Scientist: A tyrosine sits midway along the helical binding site of this target, the DNA repair protein SWI5 homolog from Lichtheimiaceae, and a 93-residue minibinder is modelled against it.

The target sequence is: MSSTMKMNKKRVEDLRIEYETLCNELQMDEKDASRLLQRRIQLLHEYNDLKDTAIRMIGVYAHQTGKTLQEVYSQFNVDPTVDQ

The starting binder is: MEDEEERRRKQLIKYLRRLLEKIGRKLDKAAELAEELKPEDDDDKHAFWDDPYWRPKIEKWQEILERLRGAFERWLKKEERKEKRKKKKKKKR

Predicted starting complex, target first:
Amino acid sequence: MSSTMKMNKKRVEDLRIEYETLCNELQMDEKDASRLLQRRIQLLHEYNDLKDTAIRMIGVYAHQTGKTLQEVYSQFNVDPTVDQ
Amino acid sequence: MEDEEERRRKQLIKYLRRLLEKIGRKLDKAAELAEELKPEDDDDKHAFWDDPYWRPKIEKWQEILERLRGAFERWLKKEERKEKRKKKKKKKR
Repeated sequence: MSSTMKMNKKRVEDLRIEYETLCNELQMDEKDASRLLQRRIQLLHEYNDLKDTAIRMIGVYAHQTGKTLQEVYSQFNVDPTVDQ
Repeated sequence: MEDEEERRRKQLIKYLRRLLEKIGRKLDKAAELAEELKPEDDDDKHAFWDDPYWRPKIEKWQEILERLRGAFERWLKKEERKEKRKKKKKKKR
């Protein structure tokens, strides 16, 4: 198994534990809890997609406008390390 | 030499226009998701829109990407005008 597959498997296991915890706390049936879990996974993917797109766009903008990455990060109030 | 650089720059501008359009579609999709996830009332404890962890993070990156797109689009319009004026001057000569 690759390093990437091992990390993804661990993340899936962490989400499954959260699912079981939510089922117990909310007294939810399994169908509703499964739907809630799928929507949280979708939110994680949308967050990563938006962040990755913005970081790539910053690189392109900096290169095309002749600004440093730091100048562009400051211009748009971006801290690329905080939301890791 | 300059004609080759100008040709590459024109192709780059065209590519960047397509990139801006793609980013716009991503922002539209994210906005549709946010609306779909909004609670119908204040008592909906299962609503993802009230998620205190993901909602602010997604909204922050949406705003950053929108500001980036706007600034880049304004810069790109200026570059397109420069290319148009250069082409007009070449025709007169």

How are mutations judged?

Colleague: The structures and all changes in binding are computed predictions, with nothing measured at the bench. Each trial mutates the parent, meaning the best binder so far, and is ranked against it. At the start, the binder's first and third helices supply most of the interface, with the third lying against that tyrosine, target Y47.

Scientist: The first trial is L19F/L68I. Binder L19 grazes target M57, while L68 packs against target A54, M57, I58 and F76. What happens?

Colleague: It ranks worse, so the parent stays. F19 reaches target M57 and V60, but I68 loses A54. Isoleucine branches close to the backbone and may fit this hydrophobic patch less well, though either mutation could be responsible.

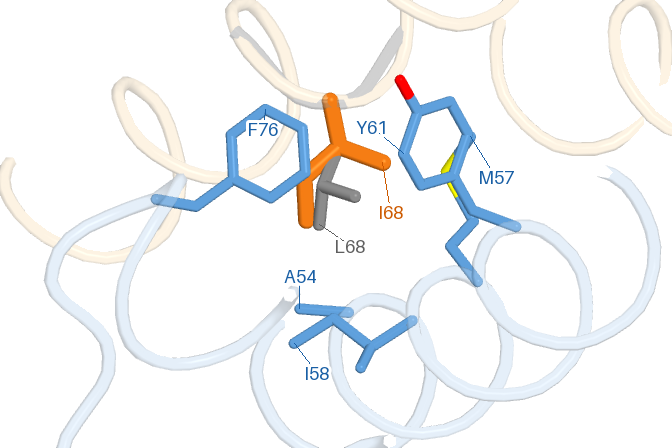
L68I near target A54, M57, I58 and F76, with the old side chain gray, the new one orange and target residues blue. Each close-up shows one of several predicted models, with close polar atoms joined by dashes; the description keeps to bonds found in a majority of the models.

Scientist: What about L12F/L19M, in the first helix? L12 rests on target Q64, and L19 has that faint contact with target M57.

Colleague: The ranking is about level, and neither is kept. Both new residues keep the old contacts, which may explain it. Binder Y15 gains target V60 and binder W75 gains target Y61, to no evident benefit.

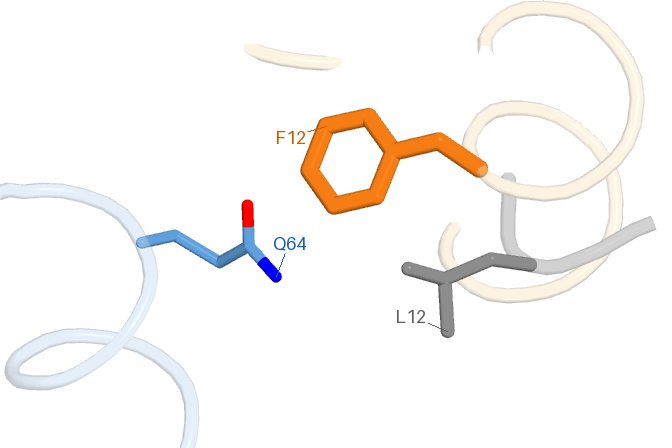
L12F beside target Q64.

Scientist: In K29R/I64H, the lysine only brushes target E46 and the isoleucine packs against target V78. How does that fare?

Colleague: It ranks far worse, and the binder can no longer be placed reliably. A polar histidine may be a poor partner for the valine, but its effect can't be separated from that of K29R.

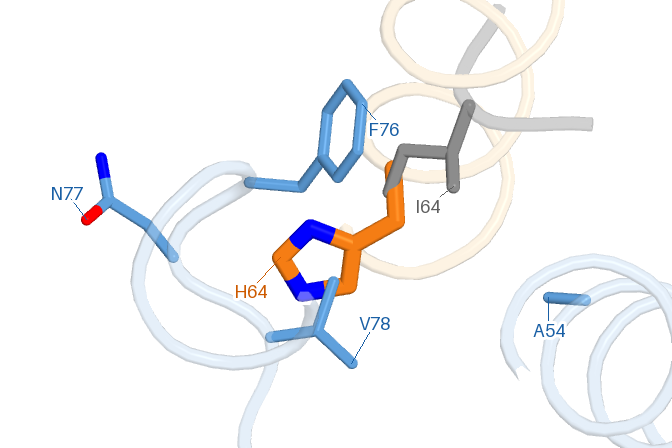
I64H near target A54, F76, N77 and V78.

Scientist: Next is L68F/A71R. L68 sits on its hydrophobic patch, and A71 touches target Y61 and F76.

Colleague: That roughly ties with the parent, which stays. F68 trades target A54 for Y61, and R71 keeps the alanine's partners. Binder K60 gains a hydrogen bond to the backbone of target N77, while binder D51 loses its salt bridge to target R40. The gains and losses may cancel.

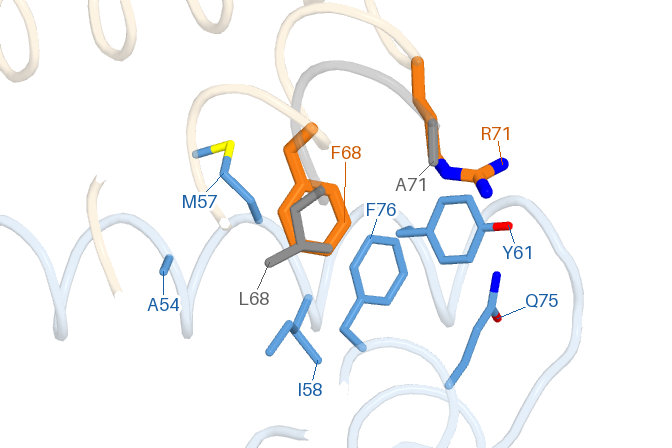
L68F/A71R with target A54, M57, I58, Y61 and F76.

Scientist: And L37E/L68W? L37 lies against target R39 and L43, and L68 against target A54, M57, I58 and F76.

Colleague: This pair ranks far worse and gives no dependable arrangement of the complex. Tryptophan may be too bulky for the patch, or glutamate may suit target L43 poorly, or both.

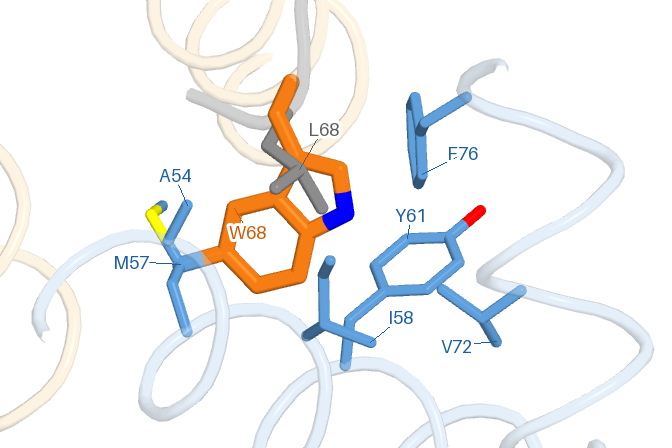
L68W among target A54, M57, I58, Y61 and F76.

Scientist: W61F comes alone. The tryptophan, in the third helix, contacts target Y47, K51, A54 and V78.

Colleague: The design ranks far worse. F61 keeps target Y47, K51 and A54 but exchanges V78 for V82, and binder L68 comes off target A54. An aromatic ring alone is apparently not enough, and the larger indole probably spans the target's helix and loop better.

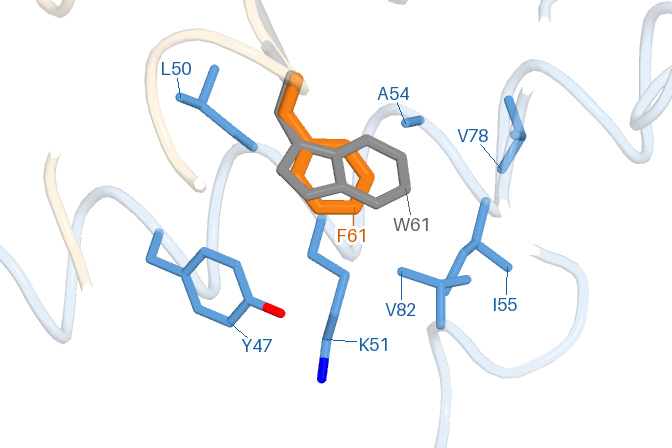
W61F with target Y47, K51, A54, V78 and V82.

Scientist: What does K26Q/H46S do? K26 forms a salt bridge with target D49 and touches T53, while binder H46 has no consistent partner.

Colleague: It ranks far worse, leaving the binder's position uncertain. Glutamine lacks the charge to pair with the aspartate, so that is the likelier cause, although H46S could affect the binder's second helix.

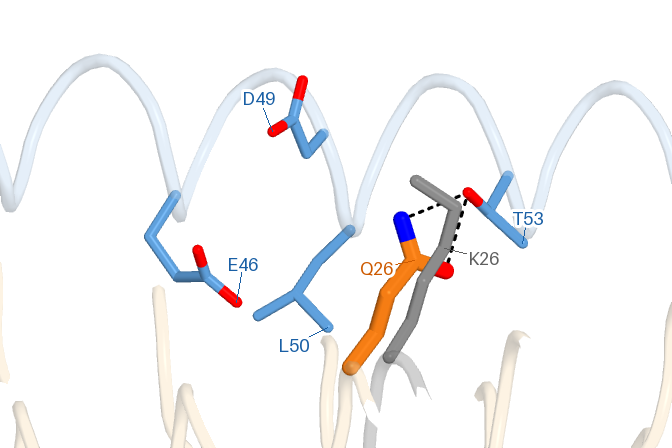
K26Q near target E46, D49, L50 and T53.

Scientist: Then F72R, where the phenylalanine lies on target M57, V60 and Y61?

Colleague: That ranks far worse, with no trustworthy placement. Putting a charge against those largely nonpolar side chains probably strips it of water with little in return.

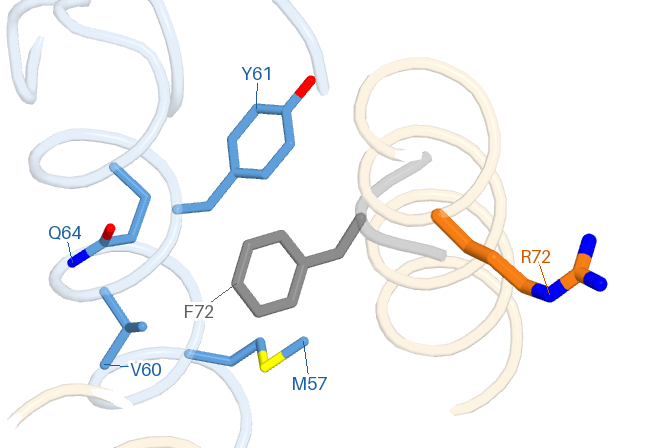
F72R laid onto the parent's pose, with target M57, V60, Y61 and Q64.

Scientist: L65F/W75R also changes the third helix. L65 contacts target L50, T53 and A54, and W75 leans on target Q64.

Colleague: It ranks better and becomes the parent. F65 keeps the leucine's partners, while R75 only skims Q64. Binder Y15 and K22 pick up target V60 and M57 respectively, and binder D51 loses its salt bridge. The phenyl ring may fill its space more fully, but neither mutation is tested alone.

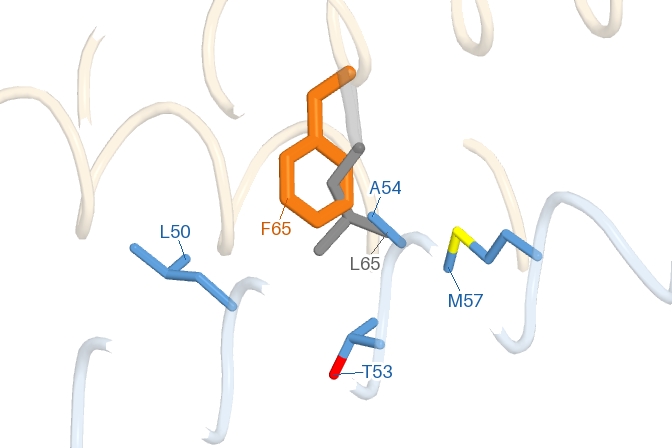
L65F against target L50, T53, A54 and M57.

Scientist: From that parent, how does K57Y/R67F do? K57 touches target Y47 and pairs with D83. R67 rests on target F76 and hydrogen-bonds to the backbone of Q75 and F76.

Colleague: The variant ranks worse. Y57 keeps target Y47, and F67 packs against target Y61, Q75 and F76, but the old polar links vanish. Binder W61 and I64 also lose target V78. The added rings seem not to repay those losses.

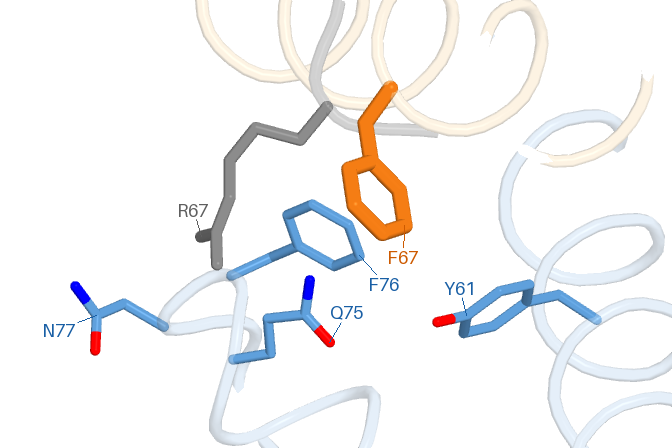
R67F beside target Y61, Q75, F76 and N77.

Scientist: I23V/E36D shortens side chains in the first helix. I23 sits on target M57, and E36 is just within reach of target R39 and L43.

Colleague: Together they rank far worse. V23 still touches M57, D36 makes a backbone hydrogen bond with R39, and binder W61 loses target I55. These contacts don't explain so large a drop.

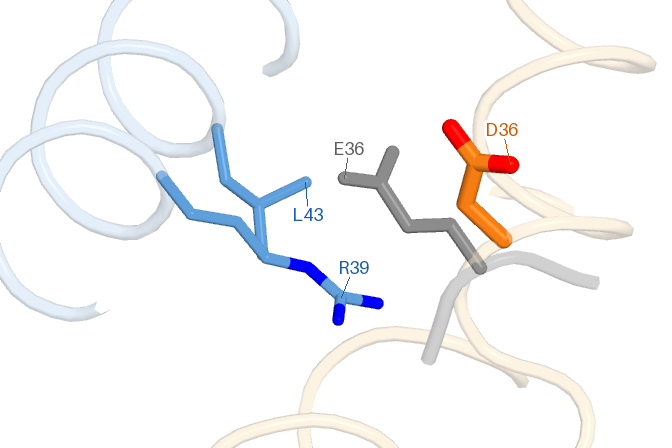
E36D with target R39 and L43.

Scientist: What about L68E? In this parent the leucine contacts target M57, I58 and F76.

Colleague: It ranks far worse, and no convincing complex emerges. This mutation stands alone, and the likely cost is burying a carboxylate among hydrophobic side chains.

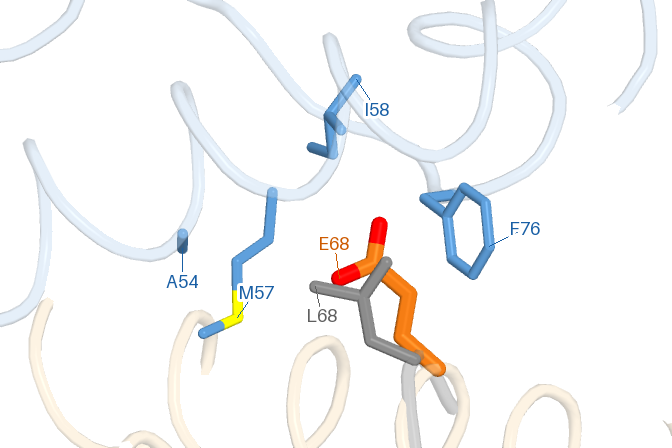
L68E laid onto the parent's pose, with target A54, M57, I58 and F76.

Scientist: And F72N, with the phenylalanine now on target V60 and Y61?

Colleague: Asparagine ranks worse. It makes only glancing contact with target Q64, and the binder shifts, bringing its L16 onto target Y61 and taking its Y15 off target V60. The ring probably helps hold the binder in position.

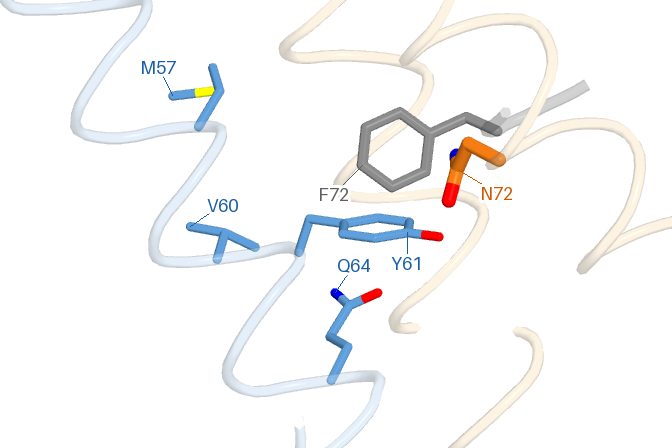
F72N near target M57, V60, Y61 and Q64.

Scientist: F72W puts a larger ring in place of the one on target V60 and Y61. What follows?

Colleague: It ranks far worse, even though W72 adds target M57 and a hydrogen bond to Q64. Binder L68 loses M57, and binder R67 loses its bond to the backbone of target F76. The extra bulk may unseat its neighbours, so phenylalanine seems to suit this spot in both size and chemistry.

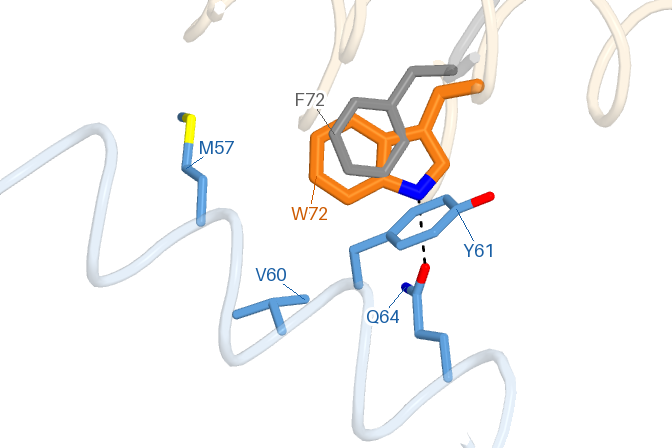
F72W with target M57, V60, Y61 and Q64.

Scientist: W54L is near the start of the third helix, where the tryptophan touches target L44 and Y47.

Colleague: Leucine ranks better and is carried forward. It keeps Y47 and gives up L44, so the contacts offer no clear reason. Perhaps a smaller hydrophobic side chain fits more easily beside the tyrosine.

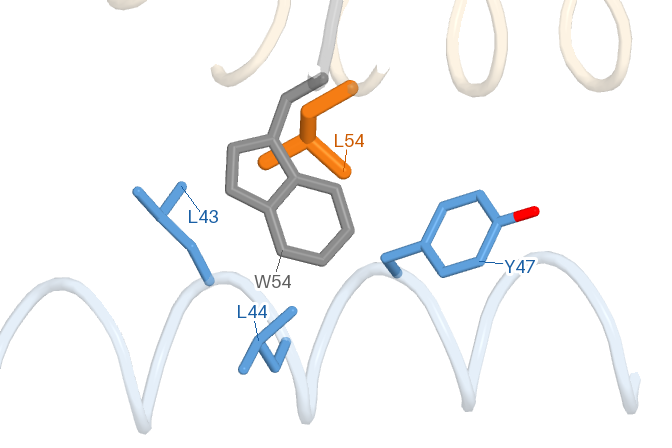
W54L beside target L43, L44 and Y47.

Scientist: How about K22Y/I23W? Both old residues touch target M57, and K22 sits near the like charge of target R56.

Colleague: The result ranks far worse, with the docking unresolved. Removing a repulsion might be expected to help, but two large rings may crowd M57. Their separate effects are unknown.

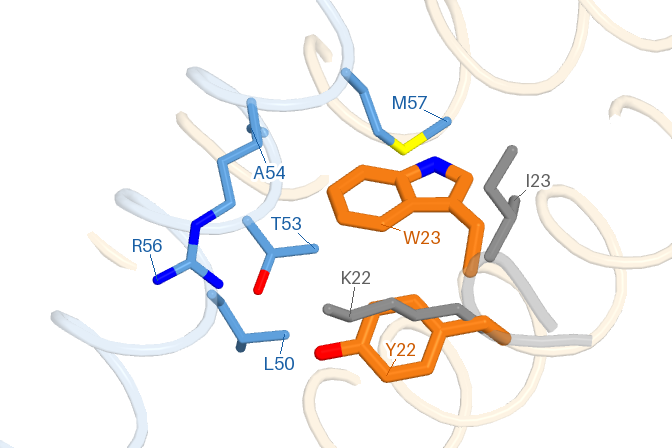
K22Y/I23W near target T53, A54, R56 and M57.

Scientist: In A30R/L54M, the alanine rests on target L50 and the leucine on target Y47. Where does that land?

Colleague: It ranks far worse than the parent. R30 reaches target E46 as well as L50, M54 touches target L44 and Y47, and the binder shifts, with its K26 leaving L50. A long arginine in an alanine's space could force that movement, though the methionine may contribute.

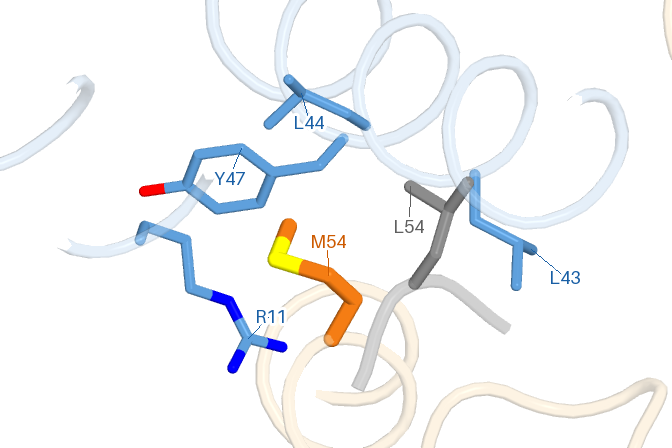
L54M with the old binder laid onto the new pose, near target L43, L44 and Y47.

Scientist: What does L33F give? That first-helix leucine contacts target E46.

Colleague: A design that ranks far worse. F33 spreads over target R39, L43 and E46, and more contacts form nearby, but binder L68 loses target M57. Bulk here may disturb the fit farther along, although the contacts don't clearly account for the size of the drop.

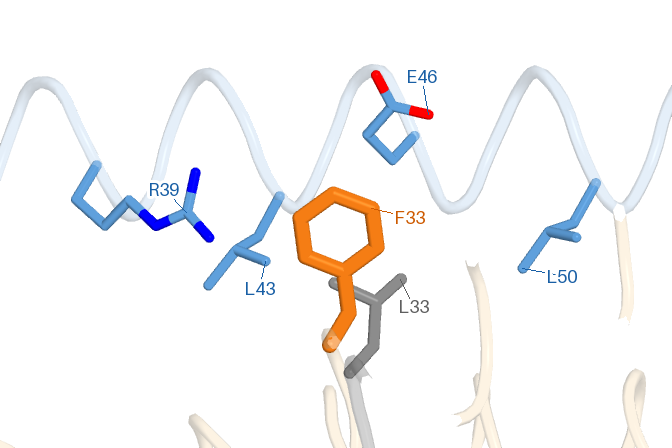
L33F with target R39, L43, E46 and L50.

Scientist: And D51N/E79Y? D51 is in a loop and E79 in the third helix, and neither holds a steady contact with the target in this parent.

Colleague: The pair ranks better and is kept. N51 just brushes target R40, and Y79 finds no regular partner. Elsewhere, binder W49 gains target R40, binder L68 gains target A54, and binder A71 gains target F76. The benefit may be indirect, and it can't be assigned to either mutation.

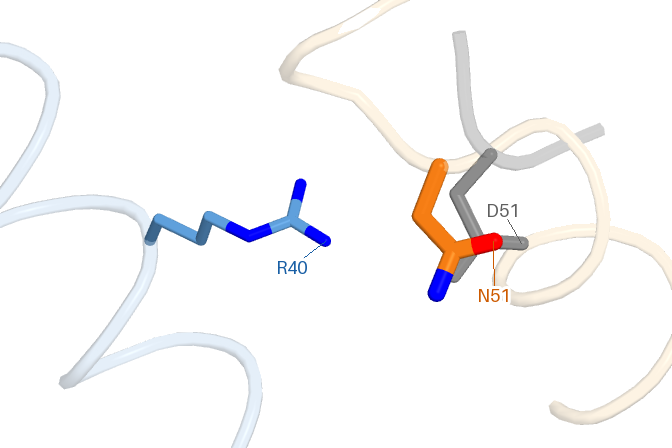
D51N beside target R40.

Scientist: Which design is best overall?

Colleague: The one carrying D51N/W54L/L65F/W75R/E79Y. It ranks far better than the start, and its interface is confidently predicted.

Its sequence is: MEDEEERRRKQLIKYLRRLLEKIGRKLDKAAELAEELKPEDDDDKHAFWDNPYLRPKIEKWQEIFERLRGAFERRLKKYERKEKRKKKKKKKR

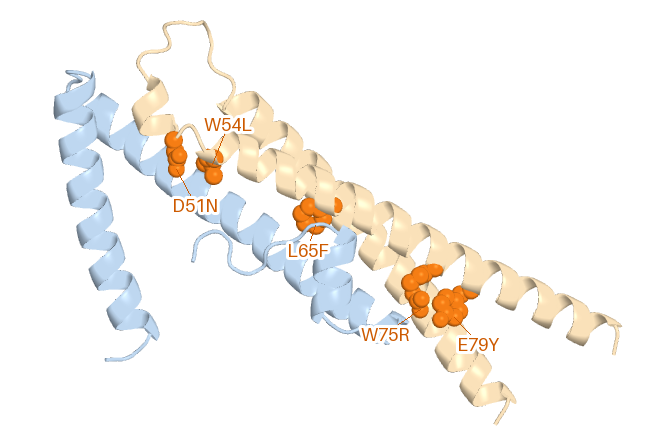
The final complex, with the target pale blue, the binder pale orange and side chains that differ from the start as orange spheres.

Scientist: So what does this target want from a binder?

Colleague: The predictions favor a closely fitted hydrophobic face on the third helix. Single mutations support tryptophan at binder position 61, which in the final model hydrogen-bonds to target Y47 and reaches V78 and V82. They also support phenylalanine at 72 against target V60 and Y61, a nonpolar residue such as leucine at 68 against target A54, I58 and F76, and leucine over tryptophan at 54. Binder F65, lying across target L50, T53, A54 and M57, is supported only together with R75, which ends up hydrogen-bonded to target Q64. Binder N51 and Y79 likewise come as a pair.

Around that face, the predictions favor keeping positive side chains with polar partners: binder K26 with target D49, binder K57 with target D83, and binder R67 with the backbone of target Q75, though that evidence comes from paired mutations. They disfavor glutamate at binder position 68, charged or polar residues at 72, a smaller ring at 61, and extra bulk at 33 or 72. Size appears to matter as much as chemistry, since a larger side chain can touch more of this target and still weaken predicted binding.